# Helix packing and charge pairing in a minibinder against YpeA

The site on the bacterial acetyltransferase YpeA posed a problem of mixed chemistry. Flexible, positively charged arginines lay beside hydrophobic side chains and helical glycines, which leave the backbone exposed. A binder had to cover this uneven surface while compensating any charged group that it removed from water.

The target sequence was: MAAGGHRRRHRKAVIRTAGRGDLRRIGEIRGAVRENRLAHPERIAADVGWLIDDGGFLVFEVDGTVQGFAAADRRNGSIFALFVDPDFEGRGIGRALLAAACARLAAKGHAKAALTTGHGTRAERFYRRGGWTATGLTDDGQVIFEKRIAA

The starting design, a minibinder of 83 residues, was: MDVSMDAERKGDKVILYVHYKGRTFEFVFPYEEVKRSEPAEIGYYYLPDILQIIEEKHGAKIPPKDAFDALDEAVEKLEREEQ

The two are predicted to dock like this:
């Protein structure tokens, strides 16, 4: 007896390099998230044009909908943004984006990735569970995390 | 929508006025960054922090999509006026 099956709707989840056409949507996601912001948005914003053209922004997209983004600066090995649209939390998107950002930095020759985040936050716990090590504090009290990313 | 914005150049600065439910908030930016940037860059660059400040200091939570629409309109108008 052959079992009958229903065709599943195909959903394609993609992590891809963002272009300038994604800036509005990633800004909306950044503006919707209150907890777990990475430190020092002024530094990030000052370089945003160069960084997006360099391929430093990655987006997680399902069926044409961008649901999160990460940003990494190949010049210094930092990950300076990691945001998931609150409507899509709890689906592993942040972990997937973080892994992709690390892979990009490794491909650019970095042995370690670095990021900063607020002390005592949900983001701090997220990074510790992901194998990141606290190595210090910034001058304004953000926790510095590092992770070895080279094979 | 309940948010609107106006932008004006004063020398080397741009003043952004954010109008929301009868209240007005002011933010000041370097003109050169505004001039060299596309509206989406300006929005990504400034708007999330503006919205967070307004929420934290004044308890007003402006929807990001509405704020981006208002900012785009204000910047485009300023650029037409500066031609």
């Amino acid at each position: 007896m052959a079992a009958g099956g229903h065709r599943r709707r195909h959903r394609k989840a993609v992590i891809r390099t963002a272009g300038r056409g994604d800036l509005r949507r990633i800004g909306e996601i950044r503006g919707a998230v209150r907890e777990n912001r990475l430190a020092h948005p002024e530094r990030i914003a000052a370089d945003v044009g160069w960084l997006i053209d360099d391929g430093g922004f990655l987006v997680f997209e399902v069926d044409g909908t961008v649901q999160g983004f990460a940003a990494a600066d190949r010049r210094n090995g930092s990950i300076f943004a990691l945001f998931v649209d609150p409507d899509f939390e709890g689906r592993g998107i942040g972990r997937a984006l973080l892994a992709a950002a690390c892979a990009r930095l490794a491909a650019k020759g970095h042995a370690k990735a670095a990021l900063t985040t607020g002390h005592g936050t949900r983001a701090e716990r997220f990074y510790r569970r992901g194998g990141w090590t606290a190595t210090g504090l910034t001058d304004d009290g953000q926790v510095i995390f590092e992770k070895r990313i080279a094979a | 929508m309940d948010v609107s914005m106006d932008a004006e150049r004063k020398g080397d600065k741009v003043i952004l006025y954010v109008h929301y439910k009868g209240r007005t908030f002011e933010f000041v930016f370097p003109y050169e960054e505004v001039k060299r940037s596309e509206p989406a860059e300006i929005g990504y660059y400034y708007l999330p922090d503006i919205l967070q400040i307004i929420e934290e200091k004044h308890g007003a939570k402006i929807p990001p999509k509405d704020a981006f629409d208002a900012l785009d309109e204000a910047v485009e108008k300023l650029e037409r006026e500066e031609q």

All structures and binding outcomes here came from computation, not experiment. A script chose the mutations, and each variant was compared with the reference, meaning the best design up to that point.

In the starting model, the binder's first helix placed Tyr44 in a hydrophobic pocket and paired Glu41, Asp49 and Glu55 with target Arg20, Arg30 and Arg34, respectively. Its second helix laid Phe68 over target Gly27 and directed Asp69 and Asp72 toward target Arg24.

## The two helices and the target's arginines

The variant E55Y/K61E/F68S was predicted to diminish binding greatly. In the reference, binder Glu55 formed a salt bridge with target Arg34, binder Lys61 brought a like charge near that arginine from a loop, and Phe68 rested against target Arg24, Gly27 and Glu28. The variant could not be placed reliably on the target. Any relief of repulsion at position 61 was presumably outweighed by losing the salt bridge, the ring or both.

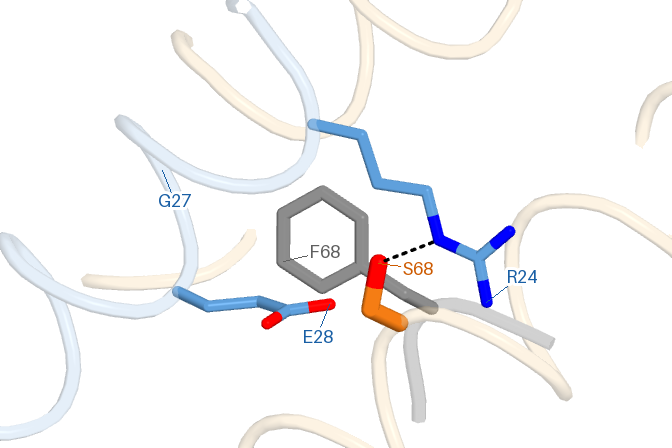
The F68S mutation beside target Arg24, Gly27 and Glu28, with the old side chain in gray, the new one in orange and the target's residues in blue. Throughout, dashed lines are the polar contacts of just the one model drawn; the text follows the consensus of the predictions, so the two can differ.

With D72S, predicted binding was reduced. Asp72, on the binder's second helix, had formed a salt bridge with target Arg24, whereas the short, neutral serine only grazed it. A backbone hydrogen bond between binder Lys65 and the same arginine also disappeared, suggesting that the carboxylate helped to hold this part of the interface together.

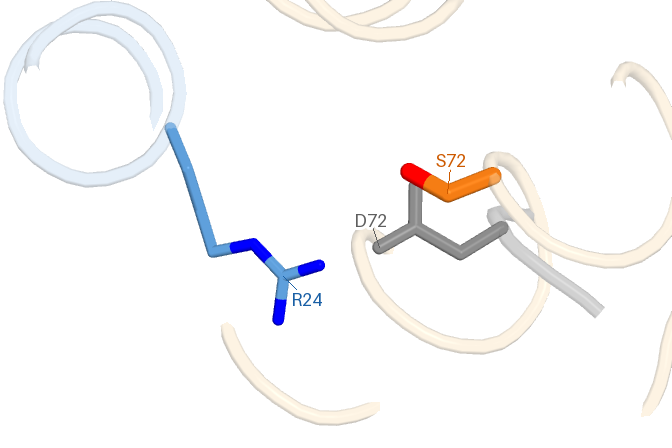
The D72S mutation next to target Arg24.

P48Q/D49W/F68E ranked far worse than the reference. On the first helix, Pro48 had fitted against target Arg30 and Gly31, while Asp49 paired with Arg30 and touched target Pro41. No dependable arrangement emerged for the variant. Added bulk, a lost salt bridge and a new acid near target Glu28 were all plausible causes, but their effects could not be separated.

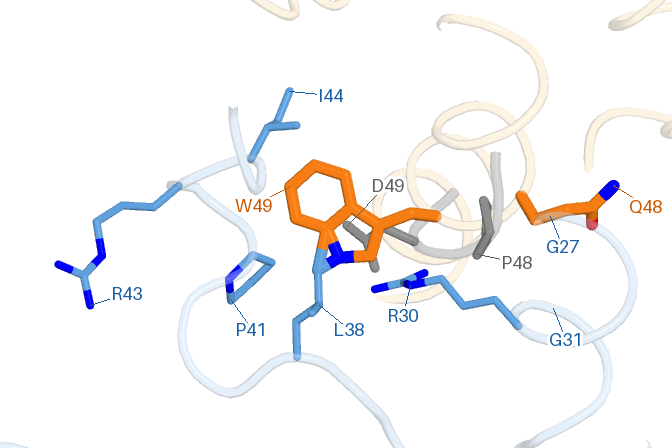
D49W and P48Q among target residues including Arg30, Gly31, Leu38 and Pro41.

## The hydrophobic pocket and the neighboring helix face

Y44V was expected to reduce affinity. Binder Tyr44 had contacted target Leu23, Ile26, Gly27, Val48, Phe57 and Phe69, and met target Arg30 through both packing and a backbone hydrogen bond. The variant's position on the target was uncertain. Valine is hydrophobic, but it was probably too short to fill the same space, and its branched shape is less suited to a helix.

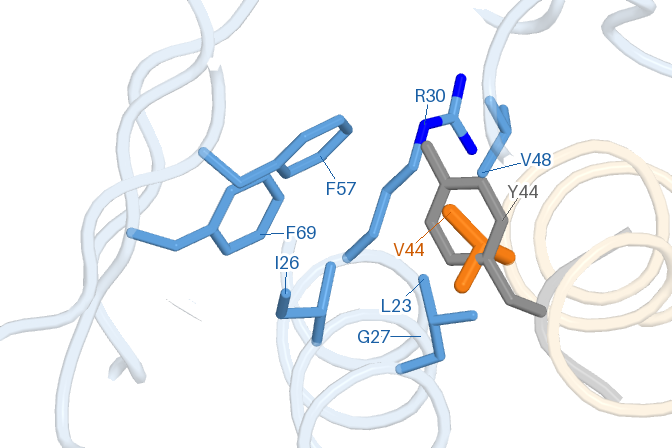
Y44V with target Leu23, Ile26, Arg30, Val48, Phe57 and Phe69.

The combination P48E/P64H/K65F was predicted to diminish binding. Binder Pro48 and Pro64 had both lain against target Gly31, with Pro64 also touching target Ala32, while binder Lys65 contacted target Arg24 and Glu28. The new contacts could not be established. Larger side chains may have obstructed the close approach that glycine and alanine allow, although no individual mutation could be blamed.

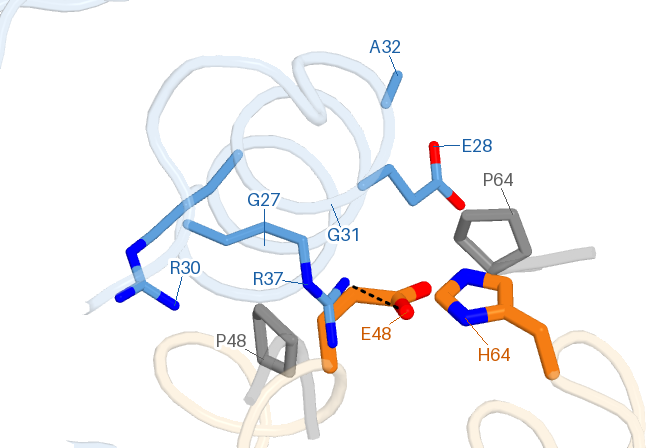
P48E and P64H near target Glu28, Arg30, Gly31 and Ala32.

F68W on its own ranked far worse. The phenyl ring of binder Phe68 had occupied the shallow hollow that target Gly27 leaves between Arg24 and Glu28, and tryptophan yielded no well-defined complex. Because the side chain remained aromatic, the likeliest explanation was that its larger ring system did not fit.

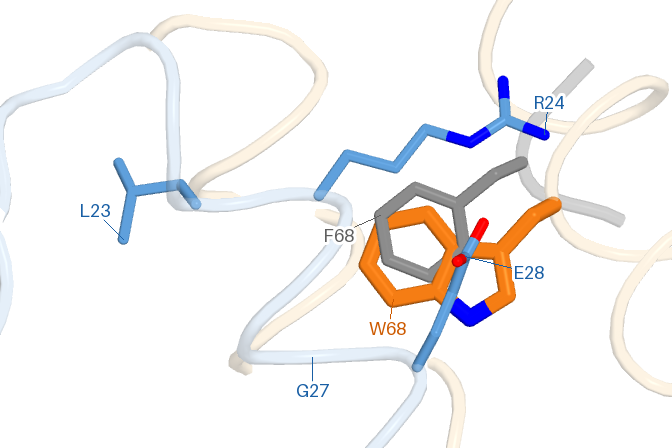
F68W opposite target Leu23, Arg24, Gly27 and Glu28.

Predicted binding was sharply reduced by Y44E. The mutation replaced the tyrosine in the target's hydrophobic pocket with a carboxylate, and the model no longer settled on a binding geometry. The penalty exceeded that for valine, consistent with the cost of burying a charge being added to the loss of aromatic packing.

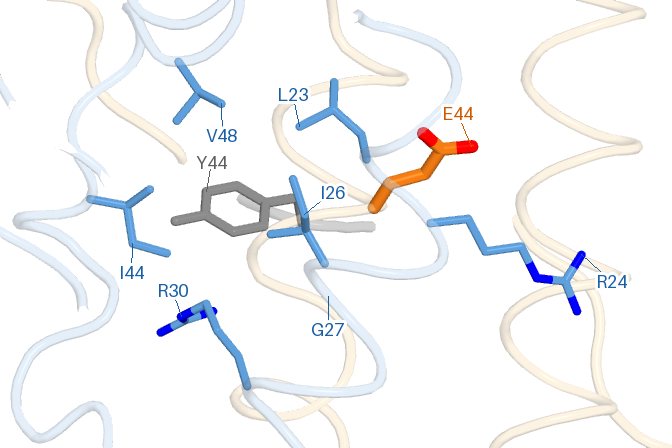
Y44E amid target residues including Leu23, Ile26, Arg30 and Val48.

F68D was expected to reduce affinity severely. Aspartate could in principle have paired with target Arg24, but no trustworthy placement was obtained. It offered little surface to cover target Gly27 and brought negative charge toward target Glu28, either of which could have contributed.

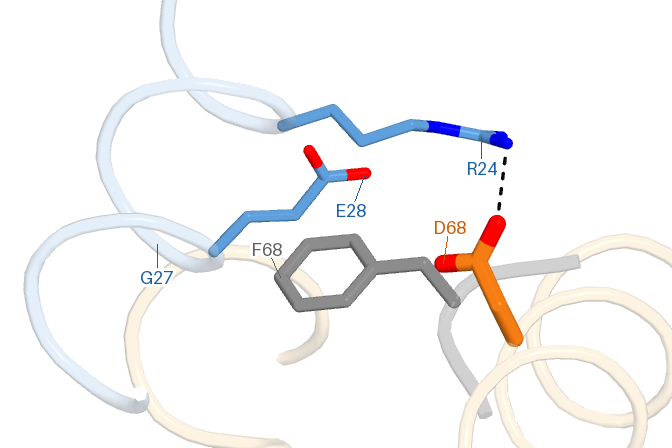
F68D with target Arg24, Gly27 and Glu28.

## The far end of the first helix

E55I ranked worse than the reference. Binder Glu55 had both lain against target Arg34 and formed a salt bridge with it. Isoleucine could at most have preserved the nonpolar contact, and its complex was too uncertain to interpret. The charge pair therefore appeared useful in the starting arrangement.

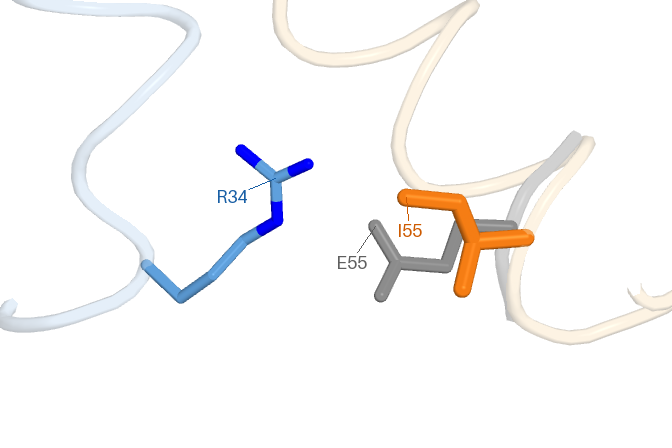
E55I beside target Arg34.

Q52I was predicted to boost binding, and this variant became the reference. Isoleucine lay against target Arg37, as glutamine had, but the binder shifted. Binder Arg36 reached target Trp50, binder Ser37 hydrogen-bonded to the backbone of target Gly49, and binder Glu41 gained packing against target Arg20.

Meanwhile, binder Tyr44 gave up its contacts with target Ile26 and Arg30, and its neighbor Tyr45 now occupied the pocket. The gain may have owed more to this rearrangement than to the isoleucine's own contact.

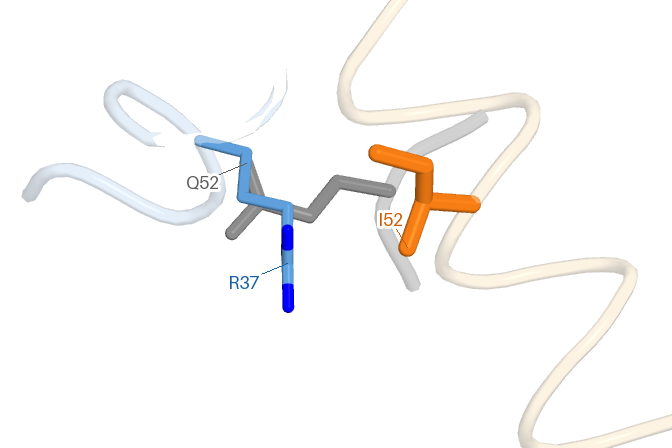
Q52I beside target Arg37.

## The central faces of both helices

On the background carrying Q52I, D49F/F68K/D69N greatly reduced predicted binding. Binder Asp49 had paired with target Arg30 and hydrogen-bonded to the backbone of target Leu38, while binder Asp69 paired with target Arg24. The variant, whose position remained unresolved, lost both acids and exchanged the Phe68 ring for a positive charge. Together these changes probably suited the arginine-rich surface poorly.

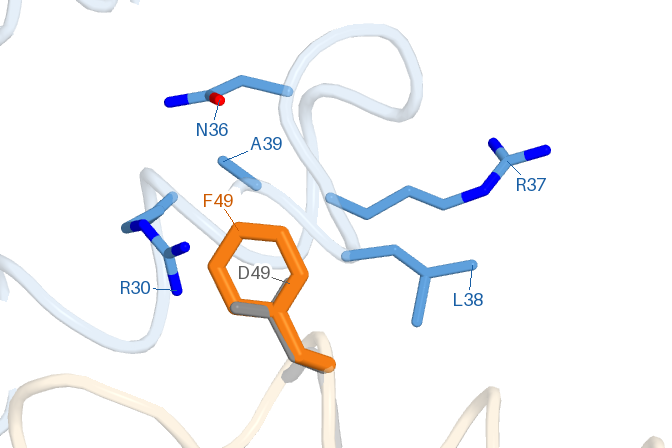
D49F, with the variant laid onto the earlier design's pose, near target Arg30, Arg37, Leu38 and Ala39.

F68T was predicted to diminish binding markedly. Binder Phe68 had kept its place against target Arg24, Gly27 and Glu28 through the shift, and threonine gave no credible complex. Since threonine is neutral, the result suggested that losing the broad, flat ring was costly even without charge repulsion.

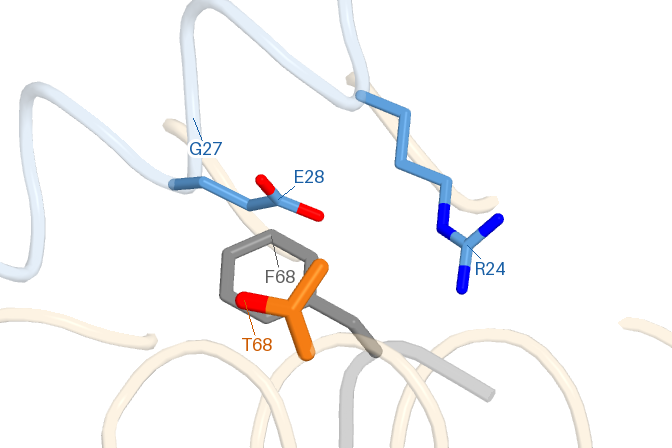
F68T facing target Arg24, Gly27 and Glu28.

The variant Y45E/F68L/D72E ranked far worse. Binder Tyr45 had nestled among target Ile26, Val48, Phe57 and Phe69, with a backbone hydrogen bond to target Arg30. The replacement contacts could not be determined. A charge in that pocket was a plausible liability, but leucine also removed the ring at position 68, and glutamate lengthened the acid facing target Arg24, so the cause remained ambiguous.

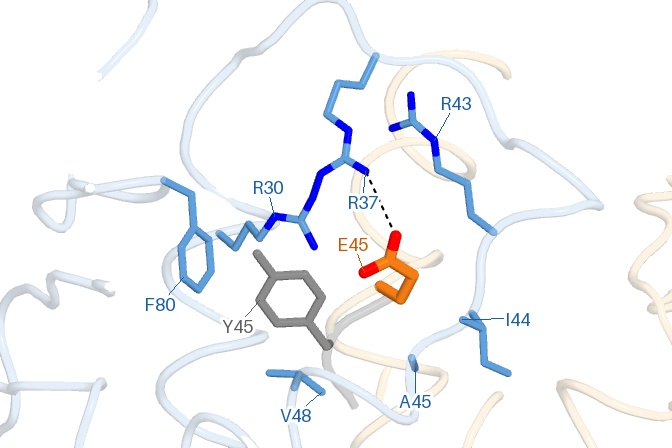
Y45E among target residues including Arg30, Ile44, Val48 and Phe80.

F68H was expected to reduce affinity. Histidine retained the contacts with target Arg24, Gly27 and Glu28, but the binder moved. It gained packing against target Leu23, Ile26 and Val48 while losing the hydrogen bond to target Gly49 and packing against target Trp50 and Arg20. This was the mildest loss among the replacements of Phe68, plausibly because a compact, flat ring preserved much of the fit despite its greater polarity.

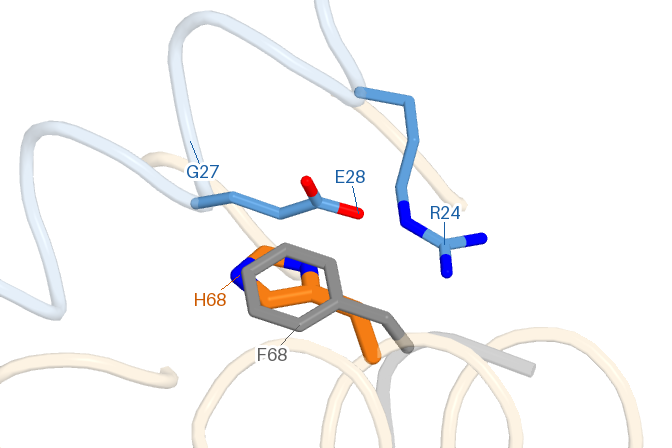
F68H against target Arg24, Gly27 and Glu28.

## The binder's loop and the near end of the first helix

Predicted binding was greatly improved by E32V, which joined Q52I in the reference. Neither glutamate nor valine at this loop position made a persistent contact with the target. The binder nevertheless shifted, bringing its Phe29 against target Pro41 and its Arg36 against target Gly49. Binder Lys35 formed a hydrogen bond with target Trp50, backbone to backbone, while the bond from binder Ser37 was lost.

The contacts did not explain how the mutation produced this movement. An indirect effect on the loop's shape or charge was possible.

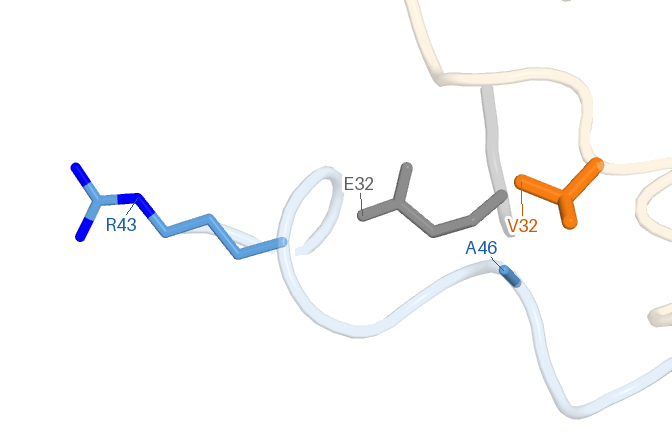
E32V shown with target Arg43 and Ala46.

P39Q/Y46L/I52Q was expected to enhance affinity and was carried forward as the reference, retaining Val32 and restoring the original Gln52. Binder position 39 had no lasting target contact before or after. Binder Tyr46 had touched target Leu38, Pro41 and Ala45 and hydrogen-bonded to the backbone of target Ile44, whereas leucine packed against Pro41, Ile44 and Ala45. Binder Gln52 kept the packing against target Arg37 and added a hydrogen bond to it.

Elsewhere, binder Glu38 met target Arg20 and binder Ile42 met target Val48 and Gly49, while the loop lost contacts with target Gly49, Trp50 and Asp53. No single mutation could be credited, but the return of glutamine suggested that the preference at position 52 might depend on how the binder was seated.

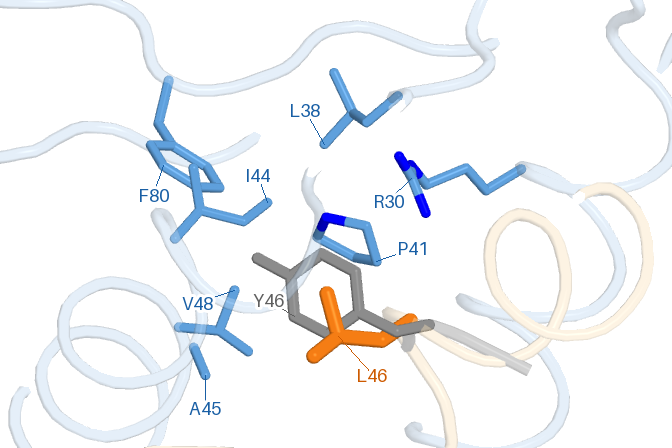
Y46L among target residues including Leu38, Pro41, Ile44 and Ala45.

With L46Y, predicted binding was essentially unchanged, and the reference kept leucine. Tyrosine still touched target Pro41 and Ala45 but lacked the packing against target Ile44, and binder Pro48 lost contact with target Arg37. Either side chain seemed acceptable, which pointed to P39Q, I52Q or their combination as the likelier source of the preceding gain.

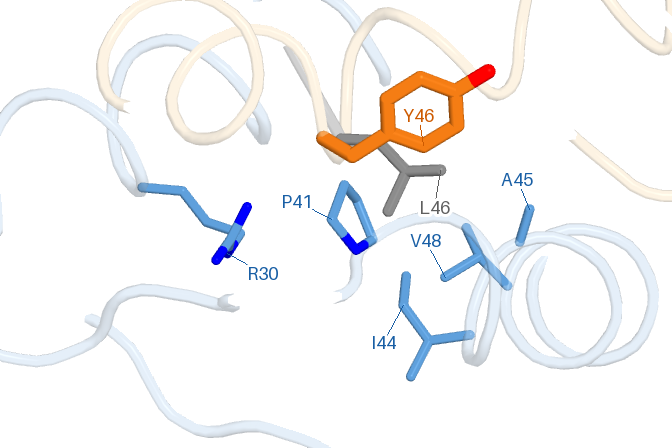
L46Y with target Arg30, Pro41, Ile44, Ala45 and Val48.

## The interface as a whole

The best design carried E32V/P39Q/Y46L relative to the start. It ranked far better than the starting design, and its interface was predicted with confidence.

Its sequence was: MDVSMDAERKGDKVILYVHYKGRTFEFVFPYVEVKRSEQAEIGYYLLPDILQIIEEKHGAKIPPKDAFDALDEAVEKLEREEQ

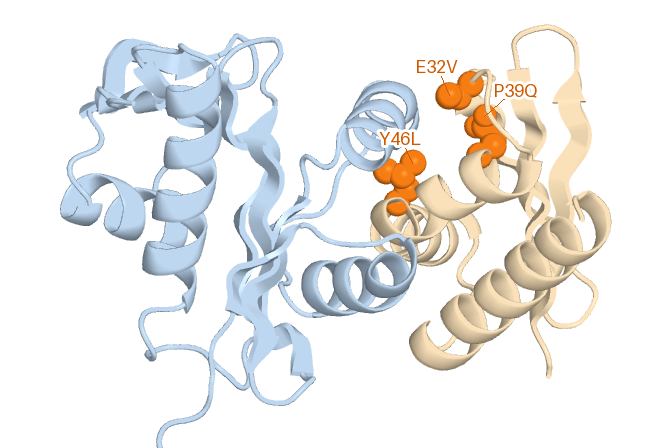
The whole final complex, with the target in pale blue, the binder in pale orange and the side chains that differ from the start as orange spheres.

The predictions favored a large aromatic side chain in the pocket formed by target Ile26, Val48, Phe57 and Phe69. Binder Tyr44 filled this role initially, and Tyr45 did so in the final design, where it also reached target Ile44 and Phe80. They also favored phenylalanine at binder position 68, lying over target Gly27. Binder Ile42, Leu46 and Ile53 extended the nonpolar surface along the target helix running from Pro41 to Gly49, with tyrosine serving about equally well at position 46.

Around this core, the favored design paired binder Glu41 with target Arg20, Asp49 with target Arg30, and Asp69 and Asp72 with target Arg24. Binder position 52 could meet target Arg37 with either glutamine or isoleucine, depending on the background. Valine was strongly preferred to glutamate at binder position 32, despite making no steady contact.

The predictions argued against shortening or charging the residue in the pocket, replacing Phe68 with anything larger, smaller or more polar, and removing acids that were paired with the target's arginines.